A protein surface that mixes greasy side chains with charges of both signs poses an awkward problem: a binder has to cover the hydrophobic parts while making up for the water it strips from the polar ones. The site here was such a surface, on a ricin B lectin domain-containing protein from Actinosynnema sp. ALI-1.44, and the binder was a nanobody. All structures and binding effects below are model predictions, and experiments might show something different.

Target sequence: MADDREVVENGVRGLCLDNSNEKVGDTKQIRVQVWGCHGNDNQRWDLDRDTGEIKQGDLCLDGFSKREGGDVVLWPCNGKEHQKWWRDGKRFRNGANHELCLDADARADVGNGTRVQLYWCRGDDHANQLWFVHDLD

Starting nanobody: QVQLQESGGGLVQAGGSLRLSCAASGTTVSRYQTGWYRQAPGKQREWVAGIFPSGSTGYADFVKGRFTISRDNAKNTVFLQMNSLKPEDTAVYYCNRHDWRSGDPSGPWGKGTQVTVSS

A model of the two together, with the target as the first chain:
């Protein structure tokens, strides 16, 4: 009936967590980005508060690299720590290294297609690491 | 009002063990992620361990299998079993929780419980 999936808006307003549907280089990992919020399926996420997984179907948001500056990707859910996200205020800390947060790469202006990465967690004044969960209706 | 109260700290020699408790009132501890944090003088508070409603757990790298987080739903309490303690573990330990979806905090941090590990 109702779509229980959520939109995850970045603190750089008007941009949402977005499955790009594009592979990372020669890998099978799917690139994750921010993009203008539109609420289509590639911006709708199953937020599993019981496990800390952020999912689309059987794919999980994945911080496999475990290092600052590493890509966050979509990968089949495997129950590992790097696919679990610890909620700390408006930040999501990665379960494999809780000093690293879900981060829209702010080396340039954050906008459509900006990559989503792991980066050292900052304070509330770093909007690119803040994430707001919404229903689109 | 949600309240989380830490207890079980103390003075212990290196290699020893302590069990910390995080007793909750005004909330059901199993419905939220609960975390243990610590803060040494002059340092920022850092995450130590967490437990999700599902029972899944996570640990900071510096734990290295020495600490175990657990939950007793009947007592509405989360525990941190601390083994093989090192002087570097000396800190005030806090527990806290967040509503995972909204990220809204449980409120102000509690007083914490002091853990002091001597050589």
């Amino acid at each position: 009936m109702a779509d229980d999936r959520e939109v995850v808006e970045n603190g750089v307003r008007g941009l949402c967590l977005d499955n790009s549907n594009e592979k990372v280089g020669d890998t099978k990992q799917i690139r994750v980005q921010v993009w203008g919020c539109h609420g289509n399926d590639n911006q709708r996420w199953d937020l599993d508060r019981d496990t800390g997984e952020i999912k689309q179907g059987d794919l999980c948001l994945d911080g496999f690299s475990k290092r600052e500056g590493g890509d966050v990707v979509l990968w089949p859910c495997n129950g590992k720590e790097h696919q679990k996200w610890w909620r700390d205020g408006k930040r999501f800390r990665n379960g494999a290294n809780h000093e690293l947060c879900l981060d829209a790469d702010a080396r340039a202006d954050v906008g459509n297609g900006t990559r989503v990465q792991l980066y050292w967690c900052r304070g509330d004044d770093h909007a690119n690491q803040l994430w707001f969960v919404h229903d689109l209706d | 009002q949600v309240q989380l109260q830490e207890s079980g700290g103390g003075l212990v020699q290196a290699g020893g063990s302590l069990r910390l408790s995080c007793a909750a009132s005004g909330t059901t501890v199993s419905r939220y992620q609960t975390g243990w944090y610590r803060q040494a003088p002059g340092k920022q508070r850092e995450w130590v361990a967490g437990i999700f409603p599902s029972g899944s757990t996570g640990y900071a790298d510096f734990v290295k299998g020495r600490f175990t987080i657990s939950r007793d739903n009947a007592k509405n309490t989360v525990f941190l079993q601390m083994n093989s303690l090192k002087p570097e573990d000396t800190a005030v330990y806090y527990c806290n929780r967040h509503d995972w979806r909204s990220g809204d905090p449980s409120g102000p941090w509690g007083k914490g419980t002091q853990v002091t590990v001597s050589s």

Residues are numbered sequentially along each chain, without an antibody numbering scheme. The site combined strands carrying the target's Leu47, Trp85, Trp86, Arg87 and Phe92 with loops carrying its Arg49, Asp50 and Lys90. Each trial made one change to the working design, meaning the best nanobody so far, and was judged against it.

The first trial changed glycine 58 to proline in the nanobody's CDR2, where the glycine only grazed the target's Glu81. The variant ranked lower and was set aside. Proline rested against the target's Trp86, but the nanobody's Trp100 lost contact with Ile54 of the target. The rigid ring may have constrained the backbone in a way that cost more than the new contact offered.

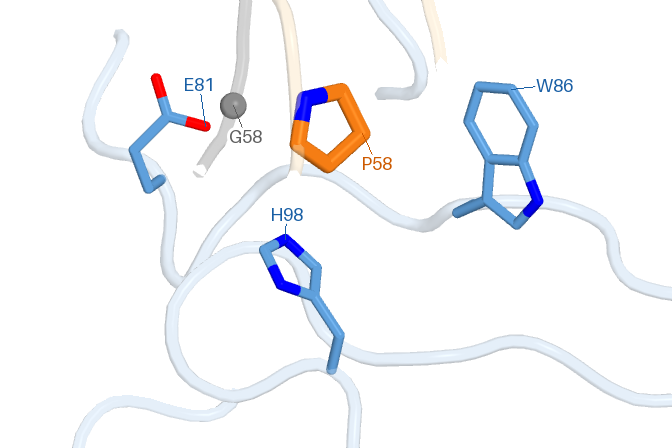
Glycine 58 to proline near the target's Glu81, Trp86 and His98, with the old side chain gray, the new one orange and target residues blue. The close-ups each come from a single predicted structure, whose polar contacts are dashed; the text follows the consensus of the predictions, so the two can differ.

In CDR3, histidine 98 went to alanine. The histidine had made only glancing contact with the target's Arg87, Asp88 and Gly89. This change was predicted to improve binding, and it entered the working design. Alanine sat against Arg87, while the nanobody's Arg101 gained contact with the target's His134. A methyl group probably fitted this spot more comfortably than a bulky, polar ring.

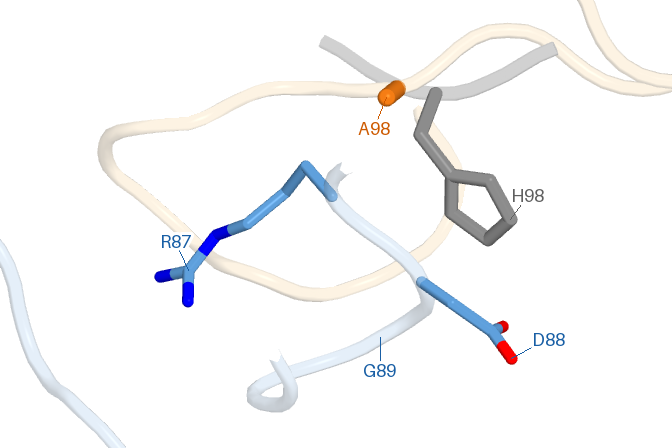
Histidine 98 to alanine beside the target's Arg87, Asp88 and Gly89.

Next came tyrosine 32 to aspartate, at a CDR1 position with no lasting contact to the target. The modelled interaction got weaker, so tyrosine stayed. Aspartate found no steady partner either, and the nanobody's Arg101 gained a backbone hydrogen bond to the target's Arg87. These contacts did not explain the decline.

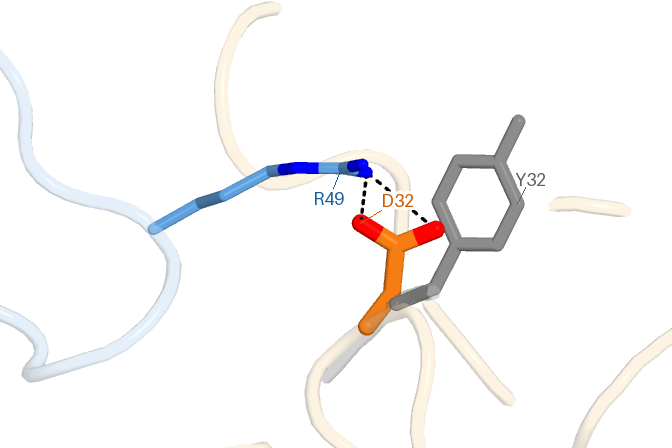
Tyrosine 32 to aspartate, shown with the target's Arg49.

Its neighbor was then changed, glutamine 33 to tyrosine. The glutamine lay against the target's Trp86 and hydrogen-bonded to the backbone of Arg87. The substitution was expected to hurt badly and was dropped. No reliable placement of the nanobody emerged, leaving no new contacts to interpret. Plausibly, a stiff aromatic ring could not reproduce the slender amide's reach to the target strand.

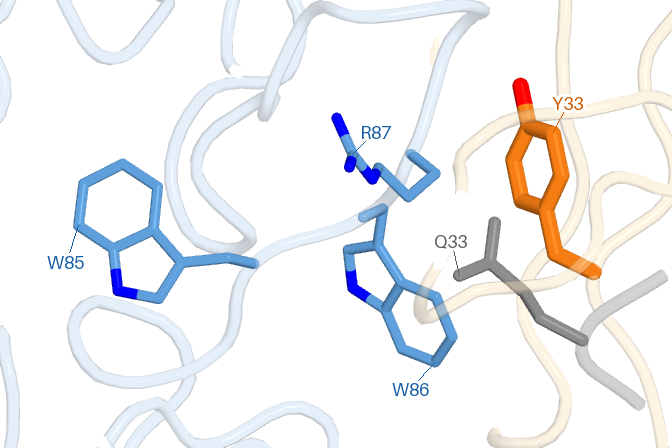
Glutamine 33 to tyrosine beside the target's Trp85, Trp86 and Arg87.

Proline 53 to phenylalanine altered a CDR2 residue that rested on the target's Asp50. It ranked lower, and proline was retained. Phenylalanine merely brushed the target's Arg49 and Asp50, and the adjacent nanobody Ser54 lost its backbone-to-backbone hydrogen bond with Asp50. Proline likely held this turn in a shape that matched the target's loop.

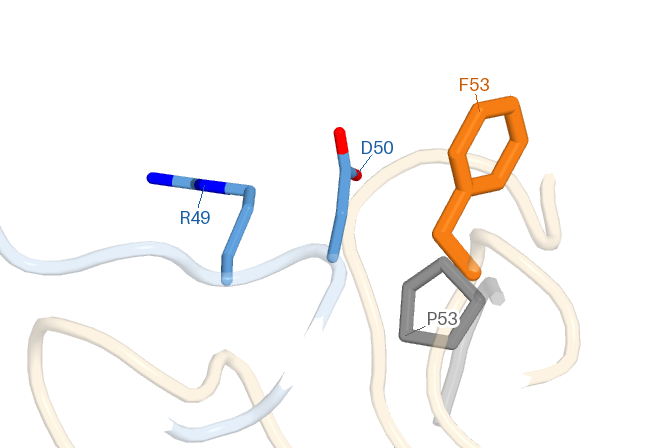
Proline 53 to phenylalanine near the target's Arg49 and Asp50.

At the start of CDR2, glycine 50 to tryptophan replaced a residue in faint contact with the target's Trp86. The modelled interaction became much weaker, and the change was discarded. The new ring did lie against Trp86, and the nanobody's Trp100 gained contact with the target's Trp85. Those gains could not account for the result, though crowding by such a large side chain was a possible cause.

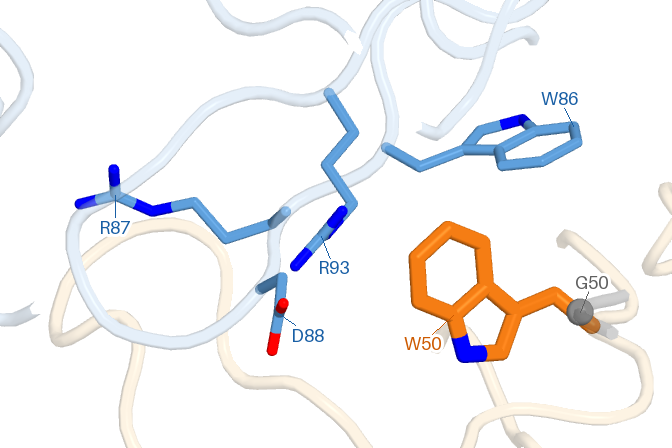
Glycine 50 to tryptophan with the target's Trp86, Arg87, Asp88 and Arg93.

Another trial changed serine 54 to leucine. This CDR2 serine touched the target's Thr51 and hydrogen-bonded to the backbone of Asp50 through both its own backbone and its side chain. Leucine was predicted to impair binding severely and went no further. It kept the backbone pairing and leaned on Asp50, but had no hydroxyl for the side-chain bond, a likely source of the penalty.

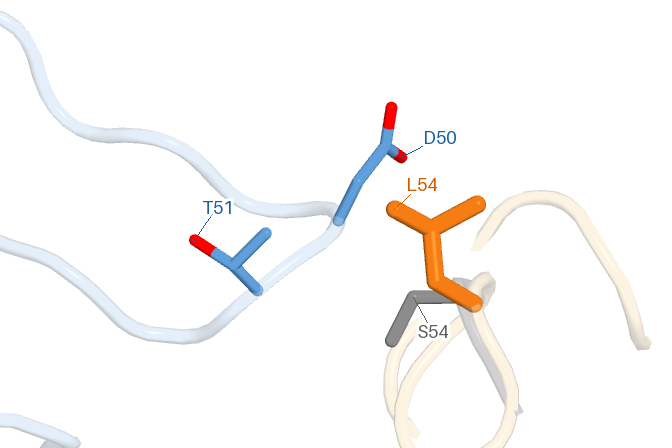
Serine 54 to leucine beside the target's Asp50 and Thr51.

Back in CDR3, arginine 101 went to glycine. The arginine formed salt bridges with the target's Glu6 and Asp135, lay against Val133 and His134, and came near the like-charged Arg49. The variant ranked higher and became the working design. Glycine scarcely reached Val133, but the nanobody's Gln33, Trp47 and Asp61 gained contacts with the target's Arg87, Asp88 and Glu99, respectively, while its Trp100 gave up some. Removing the long, charged side chain apparently let the nanobody settle more favorably overall.

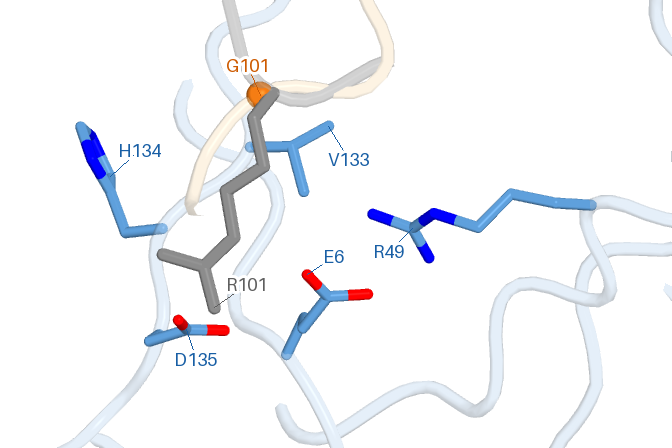
Arginine 101 to glycine among the target's Glu6, Arg49, Val133, His134 and Asp135.

The same position was then taken from glycine 101 to lysine, replacing that light touch on the target's Val133. This was expected to hurt a great deal, so glycine remained. Lysine restored the salt bridges to the target's Glu6 and Asp135, but the nanobody shifted and lost the contacts just gained by its Gln33, Trp47 and Asp61. Both long cations thus trailed glycine, suggesting that these ion pairs came at the price of a poorer fit elsewhere.

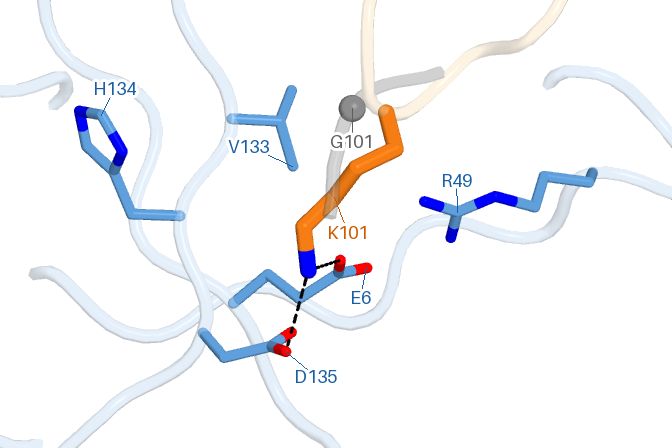
Glycine 101 to lysine among the target's Glu6, Arg49, Val133, His134 and Asp135.

Aspartate 99 to threonine changed a CDR3 residue with a salt bridge to the target's Lys90 and a backbone hydrogen bond to Arg87. The result ranked far lower and was not kept. Threonine preserved the hydrogen bond but could not form the ion pair, and the nanobody's Trp100 lost its backbone bond to the target's Arg49. The missing negative charge was the likeliest explanation.

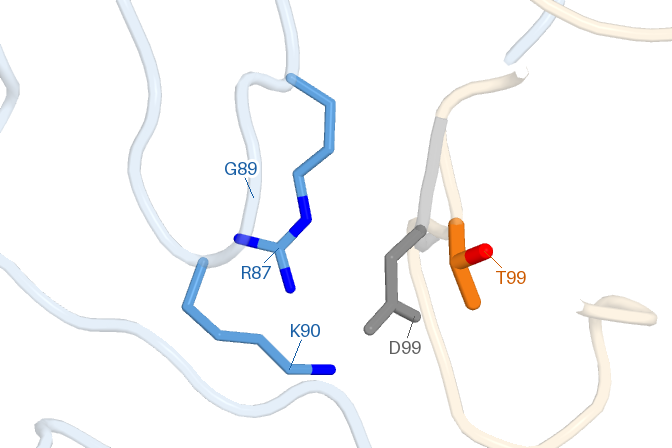
Aspartate 99 to threonine near the target's Arg87, Gly89 and Lys90.

Serine 54 to glycine revisited the CDR2 residue hydrogen-bonded to the backbone of the target's Asp50. The modelled interaction weakened sharply, and serine stayed. Glycine held only the backbone pairing, and the nanobody's Trp47 and Asp61 also lost contacts. Since a larger residue and a smaller one had both forfeited the side-chain bond, the hydroxyl seemed to matter more than size.

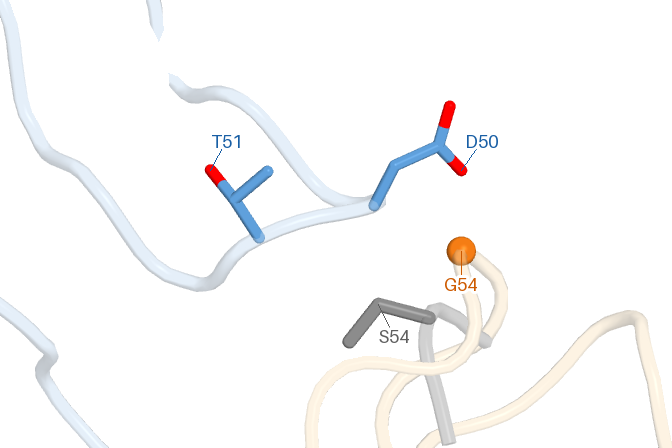
Serine 54 to glycine beside the target's Asp50 and Thr51.

Nearby, phenylalanine 52 went to asparagine. The ring had covered the target's Asp50, Thr51, Gly52 and Trp86. The change was expected to help and was carried forward. Asparagine still touched Asp50 and Trp86 and added a hydrogen bond to the Asp50 backbone, while the nanobody's Ser56 came to rest on Trp86. An amide probably suited the exposed backbone of this loop better than a nonpolar ring did.

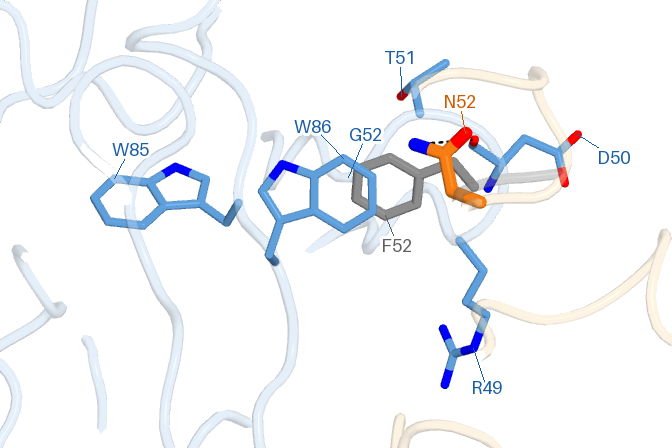
Phenylalanine 52 to asparagine with the target's Asp50, Thr51, Gly52 and Trp86.

Asparagine 52 to isoleucine then replaced that amide, which bonded to the target's Asp50 and touched Trp86. Binding was predicted to be greatly impaired, leaving asparagine in place. Isoleucine contacted the target's Thr51 and Trp86 without the hydrogen bond, and the nanobody's Gln33 no longer lay against Trp86 or Arg87. Together with phenylalanine, this suggested that hydrophobic contact was a poor substitute for a polar partner here.

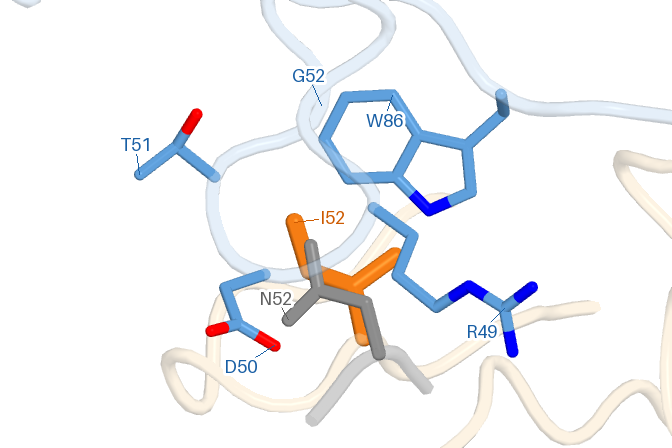
Asparagine 52 to isoleucine with the target's Asp50, Thr51, Gly52 and Trp86.

Farther along CDR2, tyrosine 59 went to threonine. The tyrosine's backbone hydrogen-bonded to the target's His98. The two versions ranked about level, and the working design kept tyrosine. Threonine made the same bond, as one might expect of a contact that needed only the main chain.

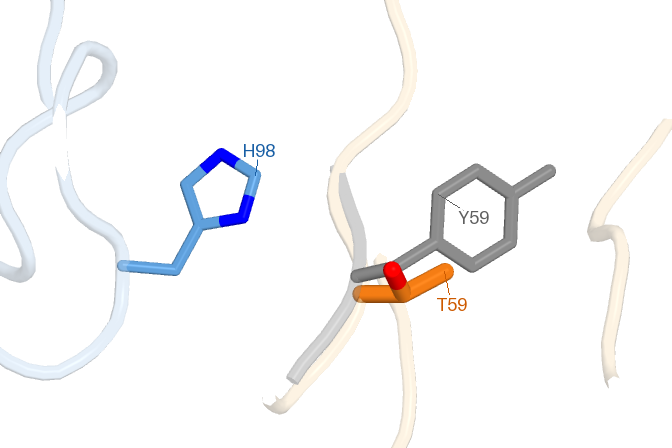
Tyrosine 59 to threonine beside the target's His98.

Aspartate 99 to glutamate lengthened the CDR3 residue that paired with the target's Lys90 and bonded to Arg87. The modelled interaction was essentially unchanged, so aspartate stayed. Glutamate maintained both the salt bridge and the backbone bond, with some rearrangement of neighboring contacts. The charge appeared to count for more than the exact reach.

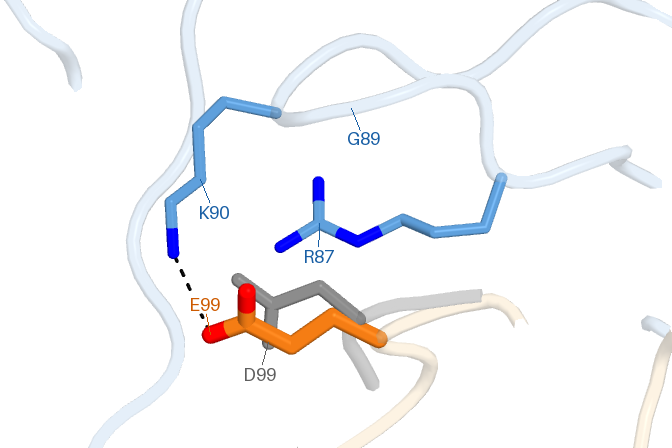
Aspartate 99 to glutamate near the target's Arg87, Gly89 and Lys90.

Aspartate 99 to leucine put a hydrocarbon in place of that same partner of the target's Lys90 and Arg87. It ranked lower and was left behind. Leucine only skimmed Arg87, with neither the salt bridge nor the backbone bond. Both neutral replacements had now trailed the acids, supporting a role for the charge, although lost contacts did not explain why threonine fared worse than leucine.

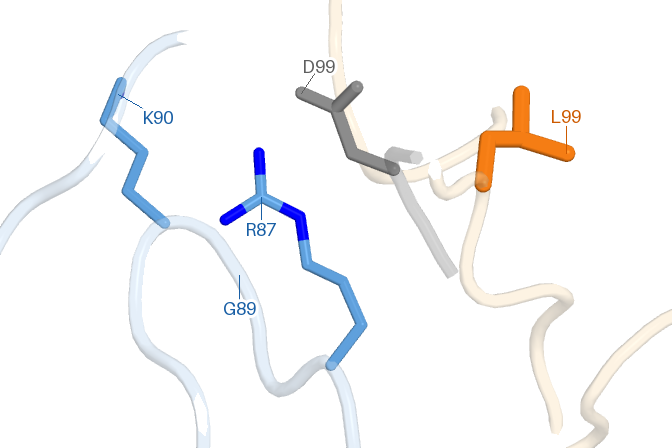
Aspartate 99 to leucine near the target's Arg87, Gly89 and Lys90.

With tryptophan 100 to leucine, the change fell on a CDR3 residue nestled among the target's Leu47, Arg49, Gly52, Arg87 and Phe92, its backbone bonded to Arg49. This was predicted to impair binding substantially, and tryptophan was retained. Leucine occupied much the same pocket and touched Trp85, but lost Arg87 and the backbone bond. The nanobody's Asp99 also lost its links to the target's Arg87 and Lys90. The broad indole likely both filled the pocket and positioned the surrounding loop.

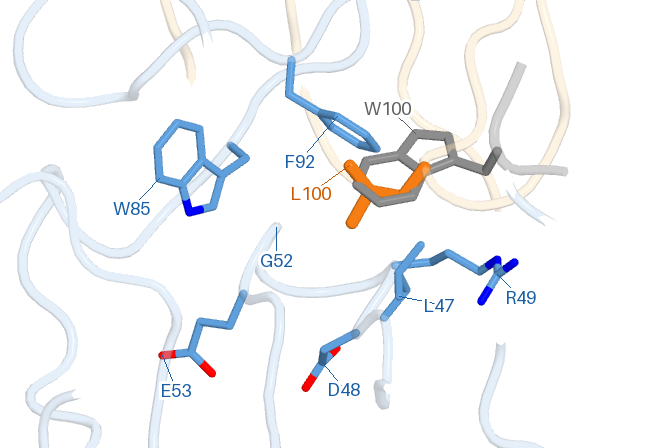
Tryptophan 100 to leucine among the target's Leu47, Arg49, Gly52, Trp85 and Phe92.

Isoleucine 51 to threonine changed a CDR2 residue with only marginal contact to the target's Trp86. It was expected to make little difference, and isoleucine stayed. Threonine was just as peripheral, which probably explained the indifference.

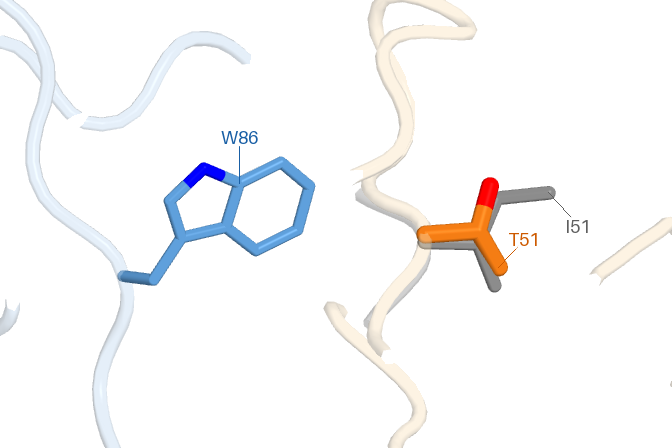
Isoleucine 51 to threonine near the target's Trp86.

The best design overall carried histidine 98 to alanine, arginine 101 to glycine and phenylalanine 52 to asparagine. It ranked far higher than the starting nanobody, and its interface was predicted with confidence.

Final nanobody: QVQLQESGGGLVQAGGSLRLSCAASGTTVSRYQTGWYRQAPGKQREWVAGINPSGSTGYADFVKGRFTISRDNAKNTVFLQMNSLKPEDTAVYYCNRADWGSGDPSGPWGKGTQVTVSS

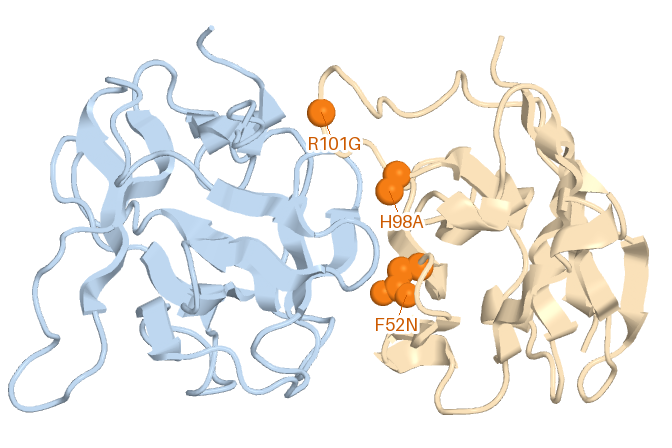
The final complex, with the target pale blue, the nanobody pale orange and the side chains that differ from the start as orange spheres.

For this target, the predictions favor a large aromatic at binder position 100, filling the pocket by the target's Leu47, Arg49 and Phe92, and an acid of either length at binder position 99, facing the target's Lys90. They favor small residues on both sides, alanine at 98 and glycine at 101. Along the target's Asp50 loop, they favor compact hydrogen-bonding side chains, the binder's Asn52 and Ser54, with Pro53 between them. The binder's Gln33 is best kept against the target's Trp86 and Arg87, and its Trp47 also lies on Trp86, though that residue was never varied.

Binder positions 51 and 59 each tolerated threonine. The predictions argue against bulky rings at binder positions 33, 50 and 53, proline at 58, aspartate at 32, hydrophobic replacements at 52 and 54, and a long cation at 101, however attractive its salt bridges look.